The starting design was a 94-residue minibinder that laid its second and fourth helices against a helical face of a DUF4286 domain-containing protein from unclassified Ignavibacteriales, while an early loop ran along the target's strands. All structures and binding effects described here were predicted by computation, without experimental measurement.

Target sequence: MIYYKVNISLNKNIENKWLDWMNKIHVPEVLNTGYFLGHKILKNIQPENDQDKVEYTIMYECESINKYLEYSVKAAPELQKKHTELFKGTFTANREILEAI

Starting binder sequence: NSPLKFPLGGFYDPLQMSAEDLKEYIEEAAKLSERQRALALFHARNMIQFSKEHGEPYSEKEVEELEKLVKKVSEGSPEAKKLEKRQNKLVAER

Structure prediction before any mutation:
């Protein structure tokens, strides 16, 4: 089992708008690609390194590394572009790939 | 606790990284294990491909320089070349 982990740092003033869009639009679109089995959105509670930012982790469950790599080429570019166009200048993101042991 | 601006082991959106940021990421990938280097370079190629298709954030000259660097760091790495071949196939299927 592979977990595709997206770590996002947001300006606090756009948190509610971002959560609403994530839950109603973006996550459904990511899941509808068929590459992921499920998701979880986690708010980072501790530590807080920047009081003007909030940090989130989104975990997508993926069957295999090969399925993730396919997603990253075929579907991810359009979905990431949509997110960036709406929230440009208000967030940073980094991603990790985790394997369940 | 003052790592690189874009730590290895993370994957980043193309619009967050300058060409110099991505250059540093690729150069540091050369220090990783075979598997980790191959994955890091896979993601670097995705970022370059994004820029080629959308015309941003990298200029044509920057894309050429980044592609040359990825090729250099891939030399002598069977896993990096294997993933590059797979990636090219996936791009063509899209």
């Amino acid at each position: 089992m592979i977990y595709y982990k997206v770590n996002i740092s947001l300006n606090k003033n756009i948190e509610n708008k971002w959560l609403d869009w994530m839950n109603k639009i973006h996550v459904p679109e990511v899941l509808n690609t068929g590459y992921f089995l499920g998701h979880k959105i986690l708010k980072n509670i501790q530590p807080e390194n920047d009081q003007d930012k909030v940090e989130y982790t989104i975990m997508y469950e993926c069957e295999s590394i090969n399925k993730y790599l396919e997603y990253s080429v075929k579907a991810a570019p359009e979905l990431q572009k949509k997110h960036t166009e709406l929230f440009k200048g208000t967030f940073t993101a980094n991603r990790e790939i985790l394997e369940a042991i | 606790n003052s790592p690189l601006k874009f730590p290895l082991g993370g994957f980043y959106d193309p619009l967050q990284m300058s060409a110099e940021d991505l250059k540093e990421y690729i150069e540091e990938a050369a220090k990783l294990s075979e598997r980790q280097r191959a994955l890091a370079l896979f993601h670097a190629r995705n970022m370059i491909q994004f820029s080629k298709e959308h015309g941003e954030p990298y200029s044509e000259k920057e894309v050429e320089e980044l592609e040359k660097l990825v090729k250099k760091v891939s030399e002598g790495s069977p896993e990096a070349k294997k993933l590059e071949k797979r990636q090219n196939k996936l791009v063509a299927e899209r």

The binder's F42 and L90 met a nonpolar patch formed by the target's L69 and V73, and its F50 and H54 lay against the target's K81. In the early loop, F11 made a backbone-to-backbone hydrogen bond with the target's R95. Each design that followed was made from the best design so far and compared with it, and every change was to the binder.

The first design carried F42L/R86E/L90F. F42 had touched the target's L69 and V73, R86 its N66, and L90 its E70 and V73. The modelled interaction got weaker. F90 reached additional residues, but L42 lost V73, E86 only grazed the target, and the binder's E93 now sat near the target's E70. Repulsion between those carboxylates may have offset any benefit from the larger ring.

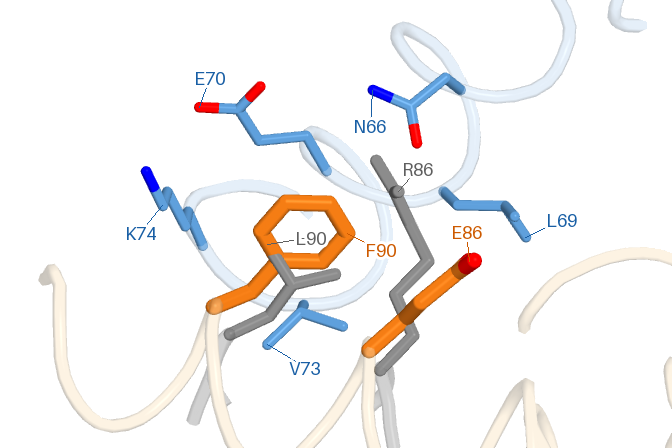
L90F and R86E beside the target's N66, L69, E70, V73 and K74, with old side chains in gray, new ones in orange and target residues in blue. Throughout, dashed lines are the polar contacts of just the one model drawn; the text follows the consensus of the predictions, so the two can differ.

Y12R/F42L/R86M again changed positions 42 and 86, along with a loop tyrosine that rested on the target's N94. The predicted interaction stayed about the same, and the starting design was retained. R12 made only glancing contacts, while L42 and M86 both lay against the target's L69. Leucine was thus tolerable at 42 in this setting, perhaps helped by the methionine or by new contacts elsewhere, including a hydrogen bond from H43 to the target's Y68.

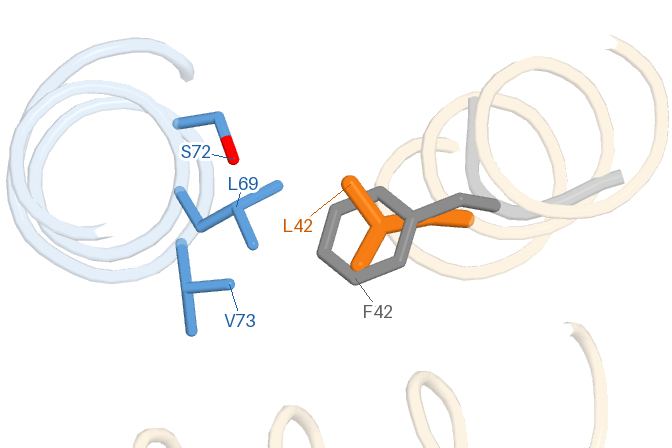
F42L with the target's L69, S72 and V73.

In L39E/E93I, the outgoing leucine had brushed the target's L69, and the outgoing glutamate had formed a salt bridge with its K74. The modelled interaction became much weaker. I93 still touched K74 but could not pair with its charge, and E39 brought a carboxylate near the target's nonpolar I65. Either could have been costly.

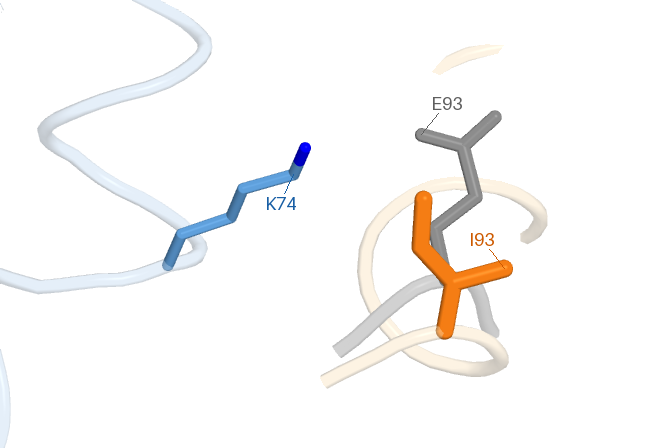
E93I next to the target's K74.

F11L/F42E replaced two aromatic rings, one against the target's Y68 and R95, the other against its L69 and V73. This design was predicted to bind far more weakly. L11 kept the backbone hydrogen bond and also reached the target's I97, while E42 gave up V73 and hydrogen-bonded to S72. One bond may have been poor payment for placing a charge on a nonpolar patch, although the loop change could also have contributed.

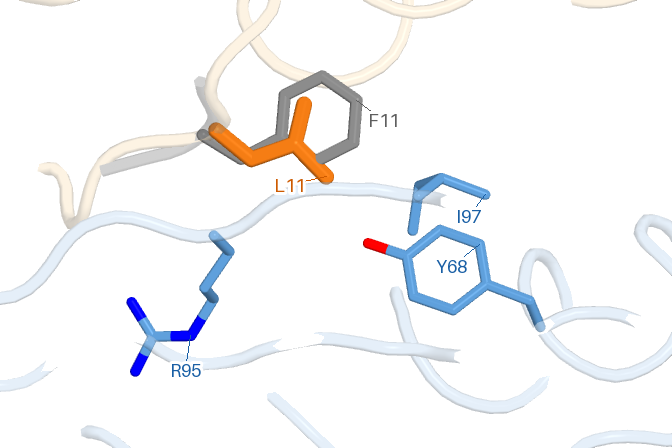
F11L among the target's Y68, R95 and I97.

R35I/L39A/R94Y combined changes at two marginal contacts, with the target's E99 and L69, and one at the binder's last residue, which had leaned on the target's K74 and hydrogen-bonded to the backbone of V73. The modelled interaction weakened sharply. The binder could not be placed reliably, so no contacts were available to explain the loss.

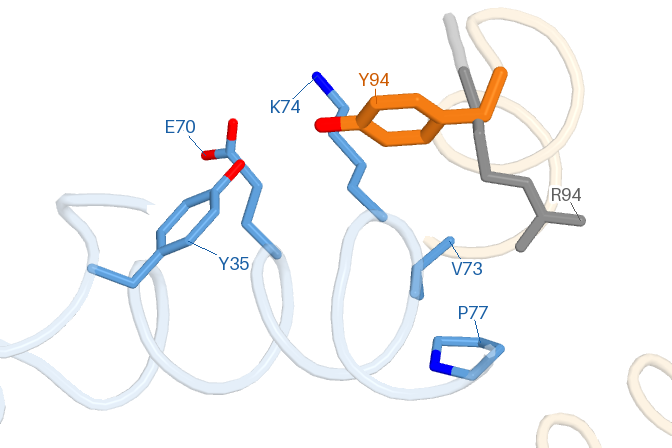
R94Y, with the variant laid onto the earlier design's pose, near the target's V73, K74 and P77.

F11Y/N46D/F50K altered the loop ring again, together with an asparagine hydrogen-bonded to the target's S72 and a ring lying on its K81. A much weaker interaction was predicted. Y11 no longer packed against the target's Y68, and neither D46 nor K50 held a lasting contact. Aspartate cannot donate a hydrogen bond as asparagine can, and a lysine facing K81 would be expected to meet repulsion.

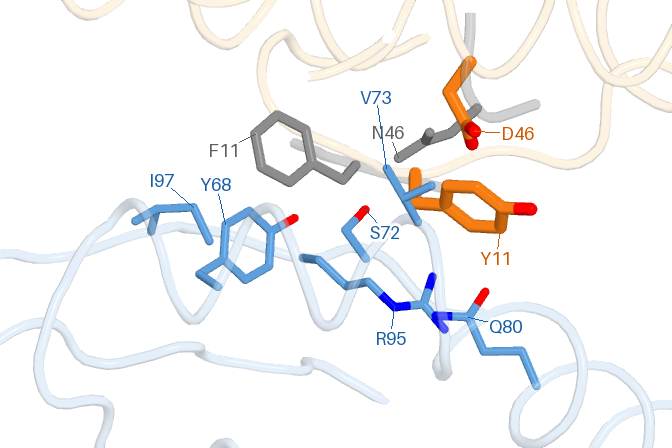
F11Y and N46D with the target's Y68, S72, V73 and R95.

G9A/F42A added a methyl group where the loop skimmed the target's R95 and E96, and removed the ring over its L69 and V73. The modelled interaction was weaker. A9 behaved much as glycine had, but A42 scarcely reached L69. Alanine was probably too small to cover the patch, even with the binder's L39 and R86 making new contacts nearby.

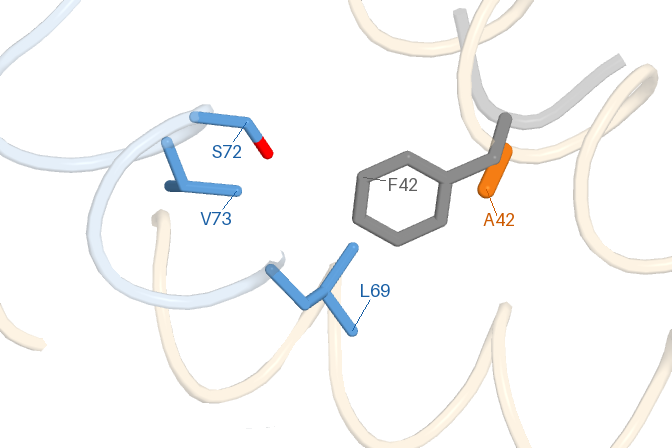
F42A opposite the target's L69, S72 and V73.

H43L/R94Y changed a histidine in light contact with the target's Y68 and I97, and the terminal arginine beside its V73 and K74. Predicted binding weakened. L43 remained marginal, and Y94 kept K74 but lost the bond to the V73 backbone. The binder's F11, Y12 and F50 also lost contacts, suggesting a small shift across the interface.

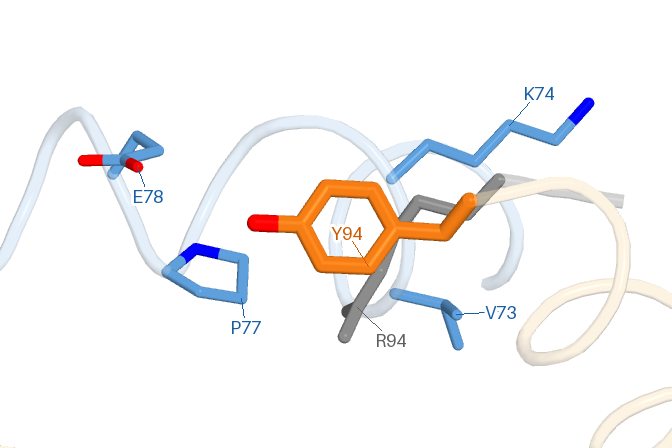
R94Y with the target's V73, K74, P77 and E78.

In D13S/N46K, the aspartate had grazed the target's Q80, T84, F91 and R95, and the asparagine had bonded to its S72. The result was a weaker modelled interaction. S13 brushed only R95, whereas K46 bonded to both the side chain and backbone of S72. However, the binder's L15, F50 and H54 lost their contacts with the target's T84 and K81, so the longer lysine may have gained locally at the expense of the wider fit.

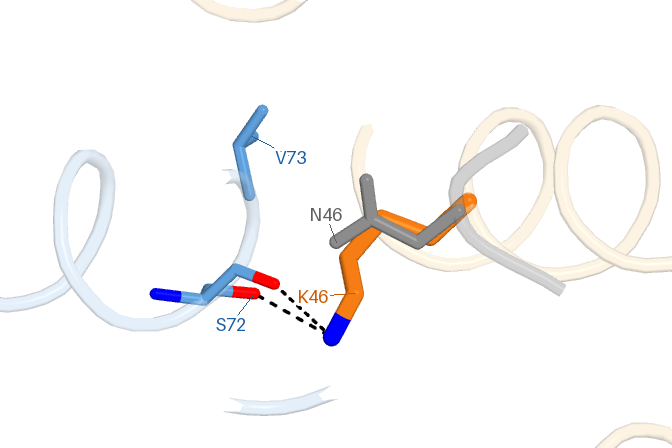
N46K beside the target's S72 and V73.

F6Y/L8P changed two early loop residues, neither in regular contact with the target. The modelled interaction got stronger, and this became the best design so far. Y6 and P8 also stayed clear of the target, while the binder's H43 gained a hydrogen bond to the target's Y68. Proline restricts the backbone and may have steadied the loop, but the contacts did not establish a cause or separate the two changes.

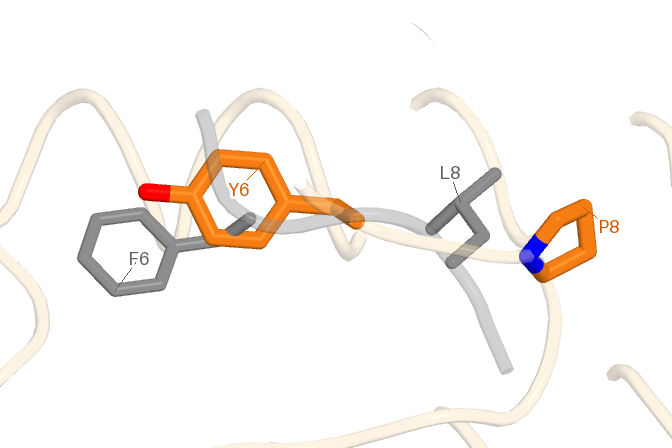
F6Y and L8P, with no target residue close enough to be drawn.

N1Q/E53D/R86K was built on that design. N1 and E53 had no lasting target contact, while R86 lay against the target's N66 and bonded to its backbone. The predicted interaction strengthened, and all three changes were carried forward. Q1 and D53 remained off the interface, and K86 hydrogen-bonded to N66. The binder's D13 gained a bond to the target's T84 and L15 reached K81, although R94 lost its bond to the V73 backbone. These conservative changes may together have seated the loop better.

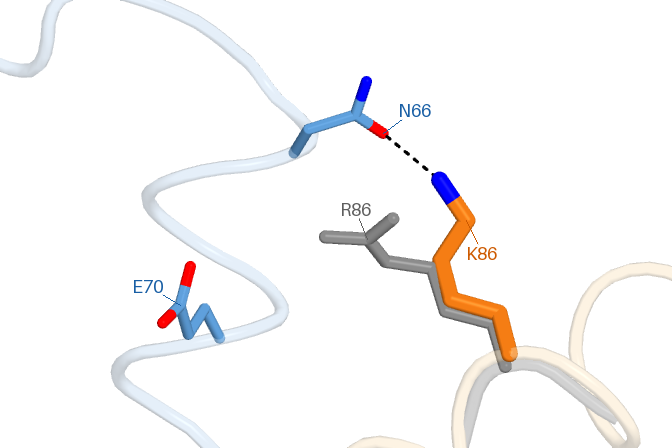
R86K with the target's N66 and E70.

F11W/F50A enlarged the ring that now rested on the target's R95 and removed the one spanning its P77 and K81. Modelled binding became weaker. W11 spread over the target's Y4, Y68, S72, A76, Q80 and R95, but A50 hardly reached P77. The lost packing at 50 may have outweighed the new contacts, or tryptophan may itself have crowded the site.

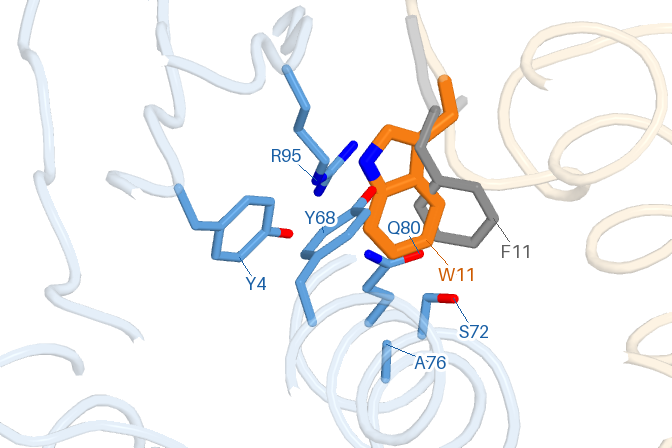
F11W among the target's Y4, Y68, S72, A76, Q80 and R95.

F50I/R94N changed the same ring over P77 and K81, and the arginine lying along the target's V73 and K74. Here the modelled interaction weakened. I50 kept only P77 and N94 only K74, while the binder's H54 and K86 lost hydrogen bonds to the target's E78 and N66. Both replacements were shorter and probably could not span their sites.

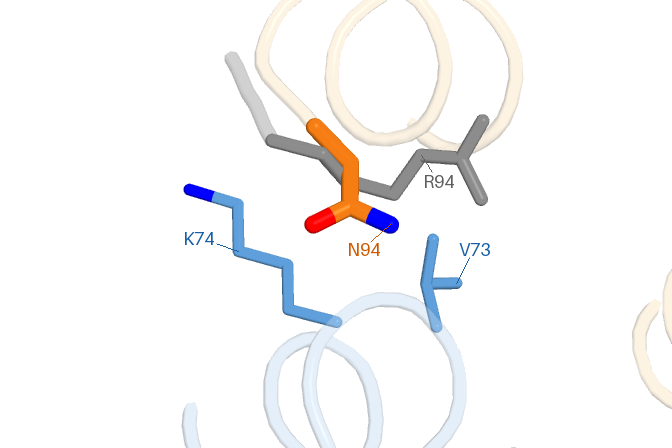
R94N near the target's V73 and K74.

F42I/R94M replaced two residues that shared the target's V73, with F42 also touching L69 and R94 also touching K74. The predicted interaction was far weaker. M94 preserved both contacts, while I42 kept only L69, and the binder's Y12 and H54 came away from the target's N94 and K81. Leucine at 42 had lost V73 in a design that held level, so that loss seemed an incomplete explanation. Isoleucine's branching close to the helix backbone, or the missing charge at 94, may have mattered.

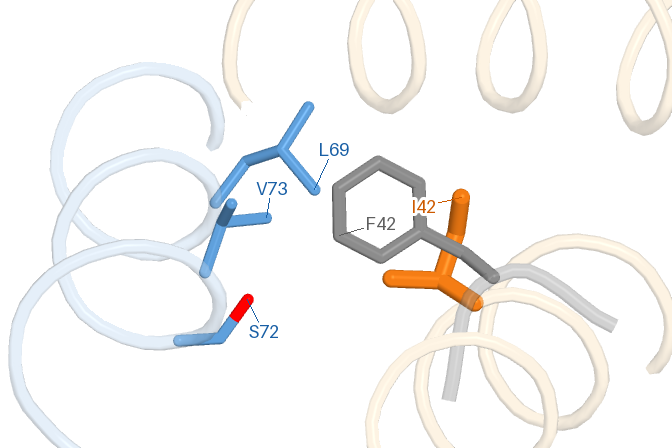
F42I with the target's L69, S72 and V73.

D13E/L83R lengthened the aspartate bonded to the target's T84 and put a charge in place of a leucine at the fringe of its L69. The modelled interaction weakened greatly. The binder adopted a different pose, in which neither new residue kept a regular target contact. Arginine may have disturbed the nonpolar packing around the fourth helix, though its effect was not isolated.

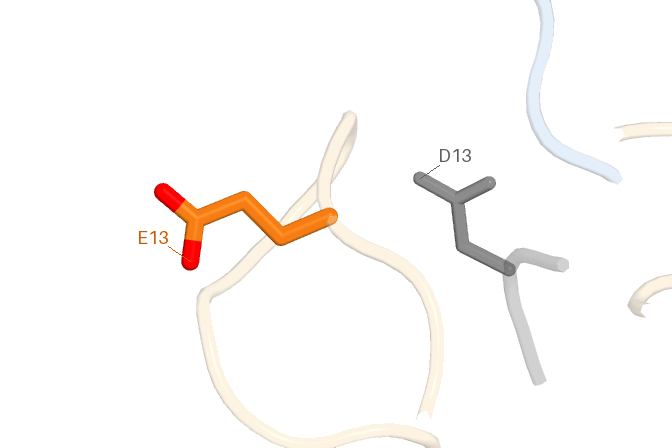
D13E, with the old binder laid onto the new pose and no target residue close enough to be drawn.

L39S/L90I/R94D changed three residues facing one target helix: L39 grazed L69, L90 touched E70 and V73, and R94 touched V73 and K74. Much weaker binding was predicted. I90 kept its contacts and added K74, but S39 left the interface, D94 lost V73, and H43 lost its bond to the target's Y68. Every replacement of L39 had come in a much weaker design, hinting at a supporting role beyond its slight contact.

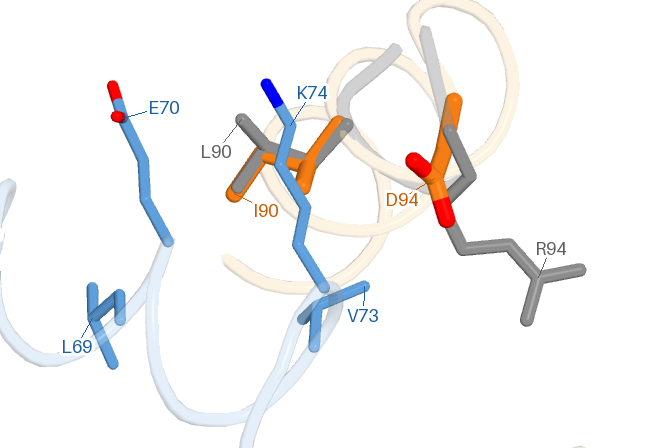
L90I and R94D along the target's L69, E70, V73 and K74.

F42Y/H43I/N46H altered a cluster on the second helix that covered the target's L69 and V73 and hydrogen-bonded to its Y68 and S72. The modelled interaction got much weaker, and no dependable binding position emerged. Isoleucine could not have kept the histidine's hydrogen bond, and the two larger residues may have crowded the site, but this could not be checked against contacts.

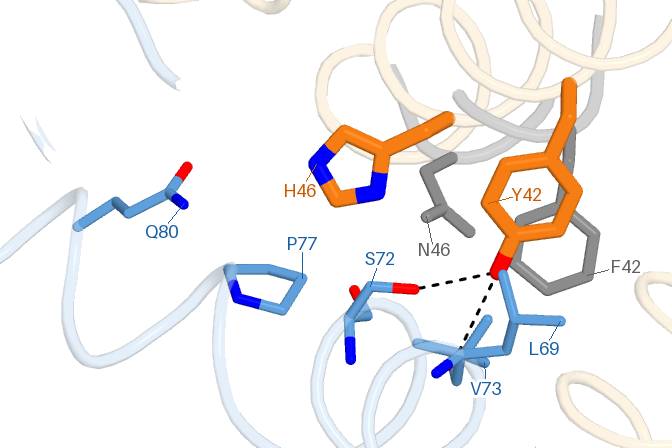
F42Y and N46H near the target's L69, S72 and V73.

In F50W/Q87I/E93M, the old residues had covered the target's P77 and K81, brushed its V73, and formed a salt bridge with its K74, respectively. The predicted interaction was weaker. All three replacements packed against those same partners, yet the salt bridge disappeared, as did the hydrogen bonds from H43 and N46 to the target's Y68 and S72. Added nonpolar bulk apparently did not make up for these polar pairings.

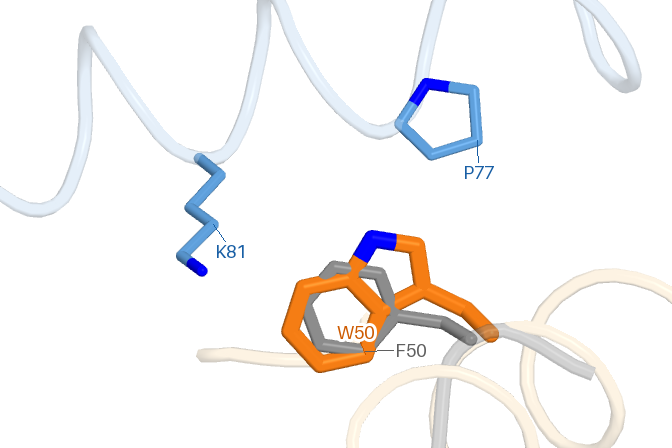
F50W against the target's P77 and K81.

D13E/H43S changed the residues hydrogen-bonded to the target's T84 and Y68. The modelled interaction grew weaker. E13 traded T84 for a salt bridge with the target's R95 and contacts with Q80 and F91, while S43 appeared too short to reach Y68. The binder's L15 and Q16 also lost packing, so the new salt bridge may have drawn the loop out of place.

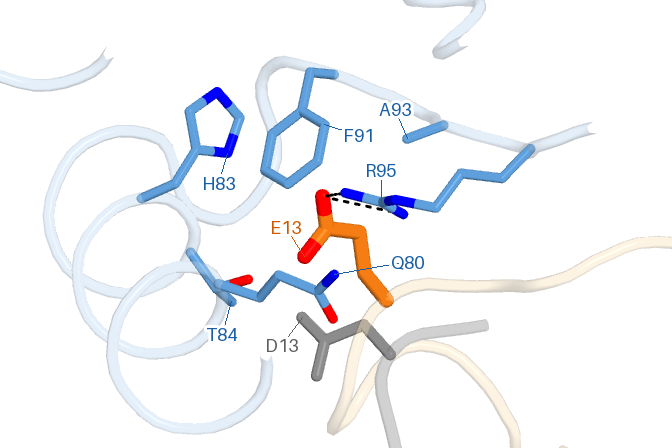
D13E with the target's Q80, T84, F91 and R95.

The best design overall was N1Q/F6Y/L8P/E53D/R86K. Its modelled interaction was much stronger than that of the starting design, and its interface was predicted with confidence. Of its five changed residues, only K86 contacted the target.

Final binder sequence: QSPLKYPPGGFYDPLQMSAEDLKEYIEEAAKLSERQRALALFHARNMIQFSKDHGEPYSEKEVEELEKLVKKVSEGSPEAKKLEKKQNKLVAER

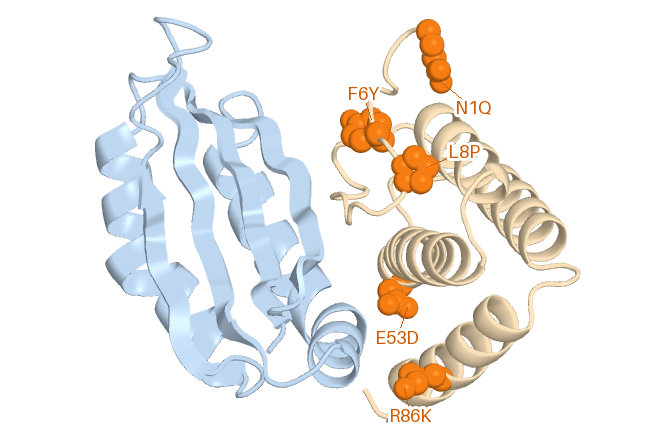
The final complex, with the target in pale blue, the binder in pale orange and side chains that differ from the start as orange spheres.

Because changes always came in groups, the preferences at single positions remained inferences. The predictions favored substantial nonpolar side chains over the target's L69 and V73, supplied by the binder's F42 and L90, and a phenylalanine at 50 spanning the target's P77 and K81. In the loop they favored keeping F11 against the target's R95, with Y12, L15 and Q16 covering its N94, T84 and F91. Around this packing they favored polar groups of the right reach: binder D13 to target T84, H43 to Y68, N46 to S72, H54 to E78, K86 to N66 and E93 to K74, with a long arginine at 94 along V73 and K74.

The predictions disfavored designs that put a charge or a very small residue at 39, 42 or 50, shortened or neutralized residue 94, or exchanged the polar pairings for nonpolar bulk. Extra contacts at one position often came with losses elsewhere. What the models favored for this target was an intact set of central contacts, with modest changes at the rim and in the residues behind the binding loop.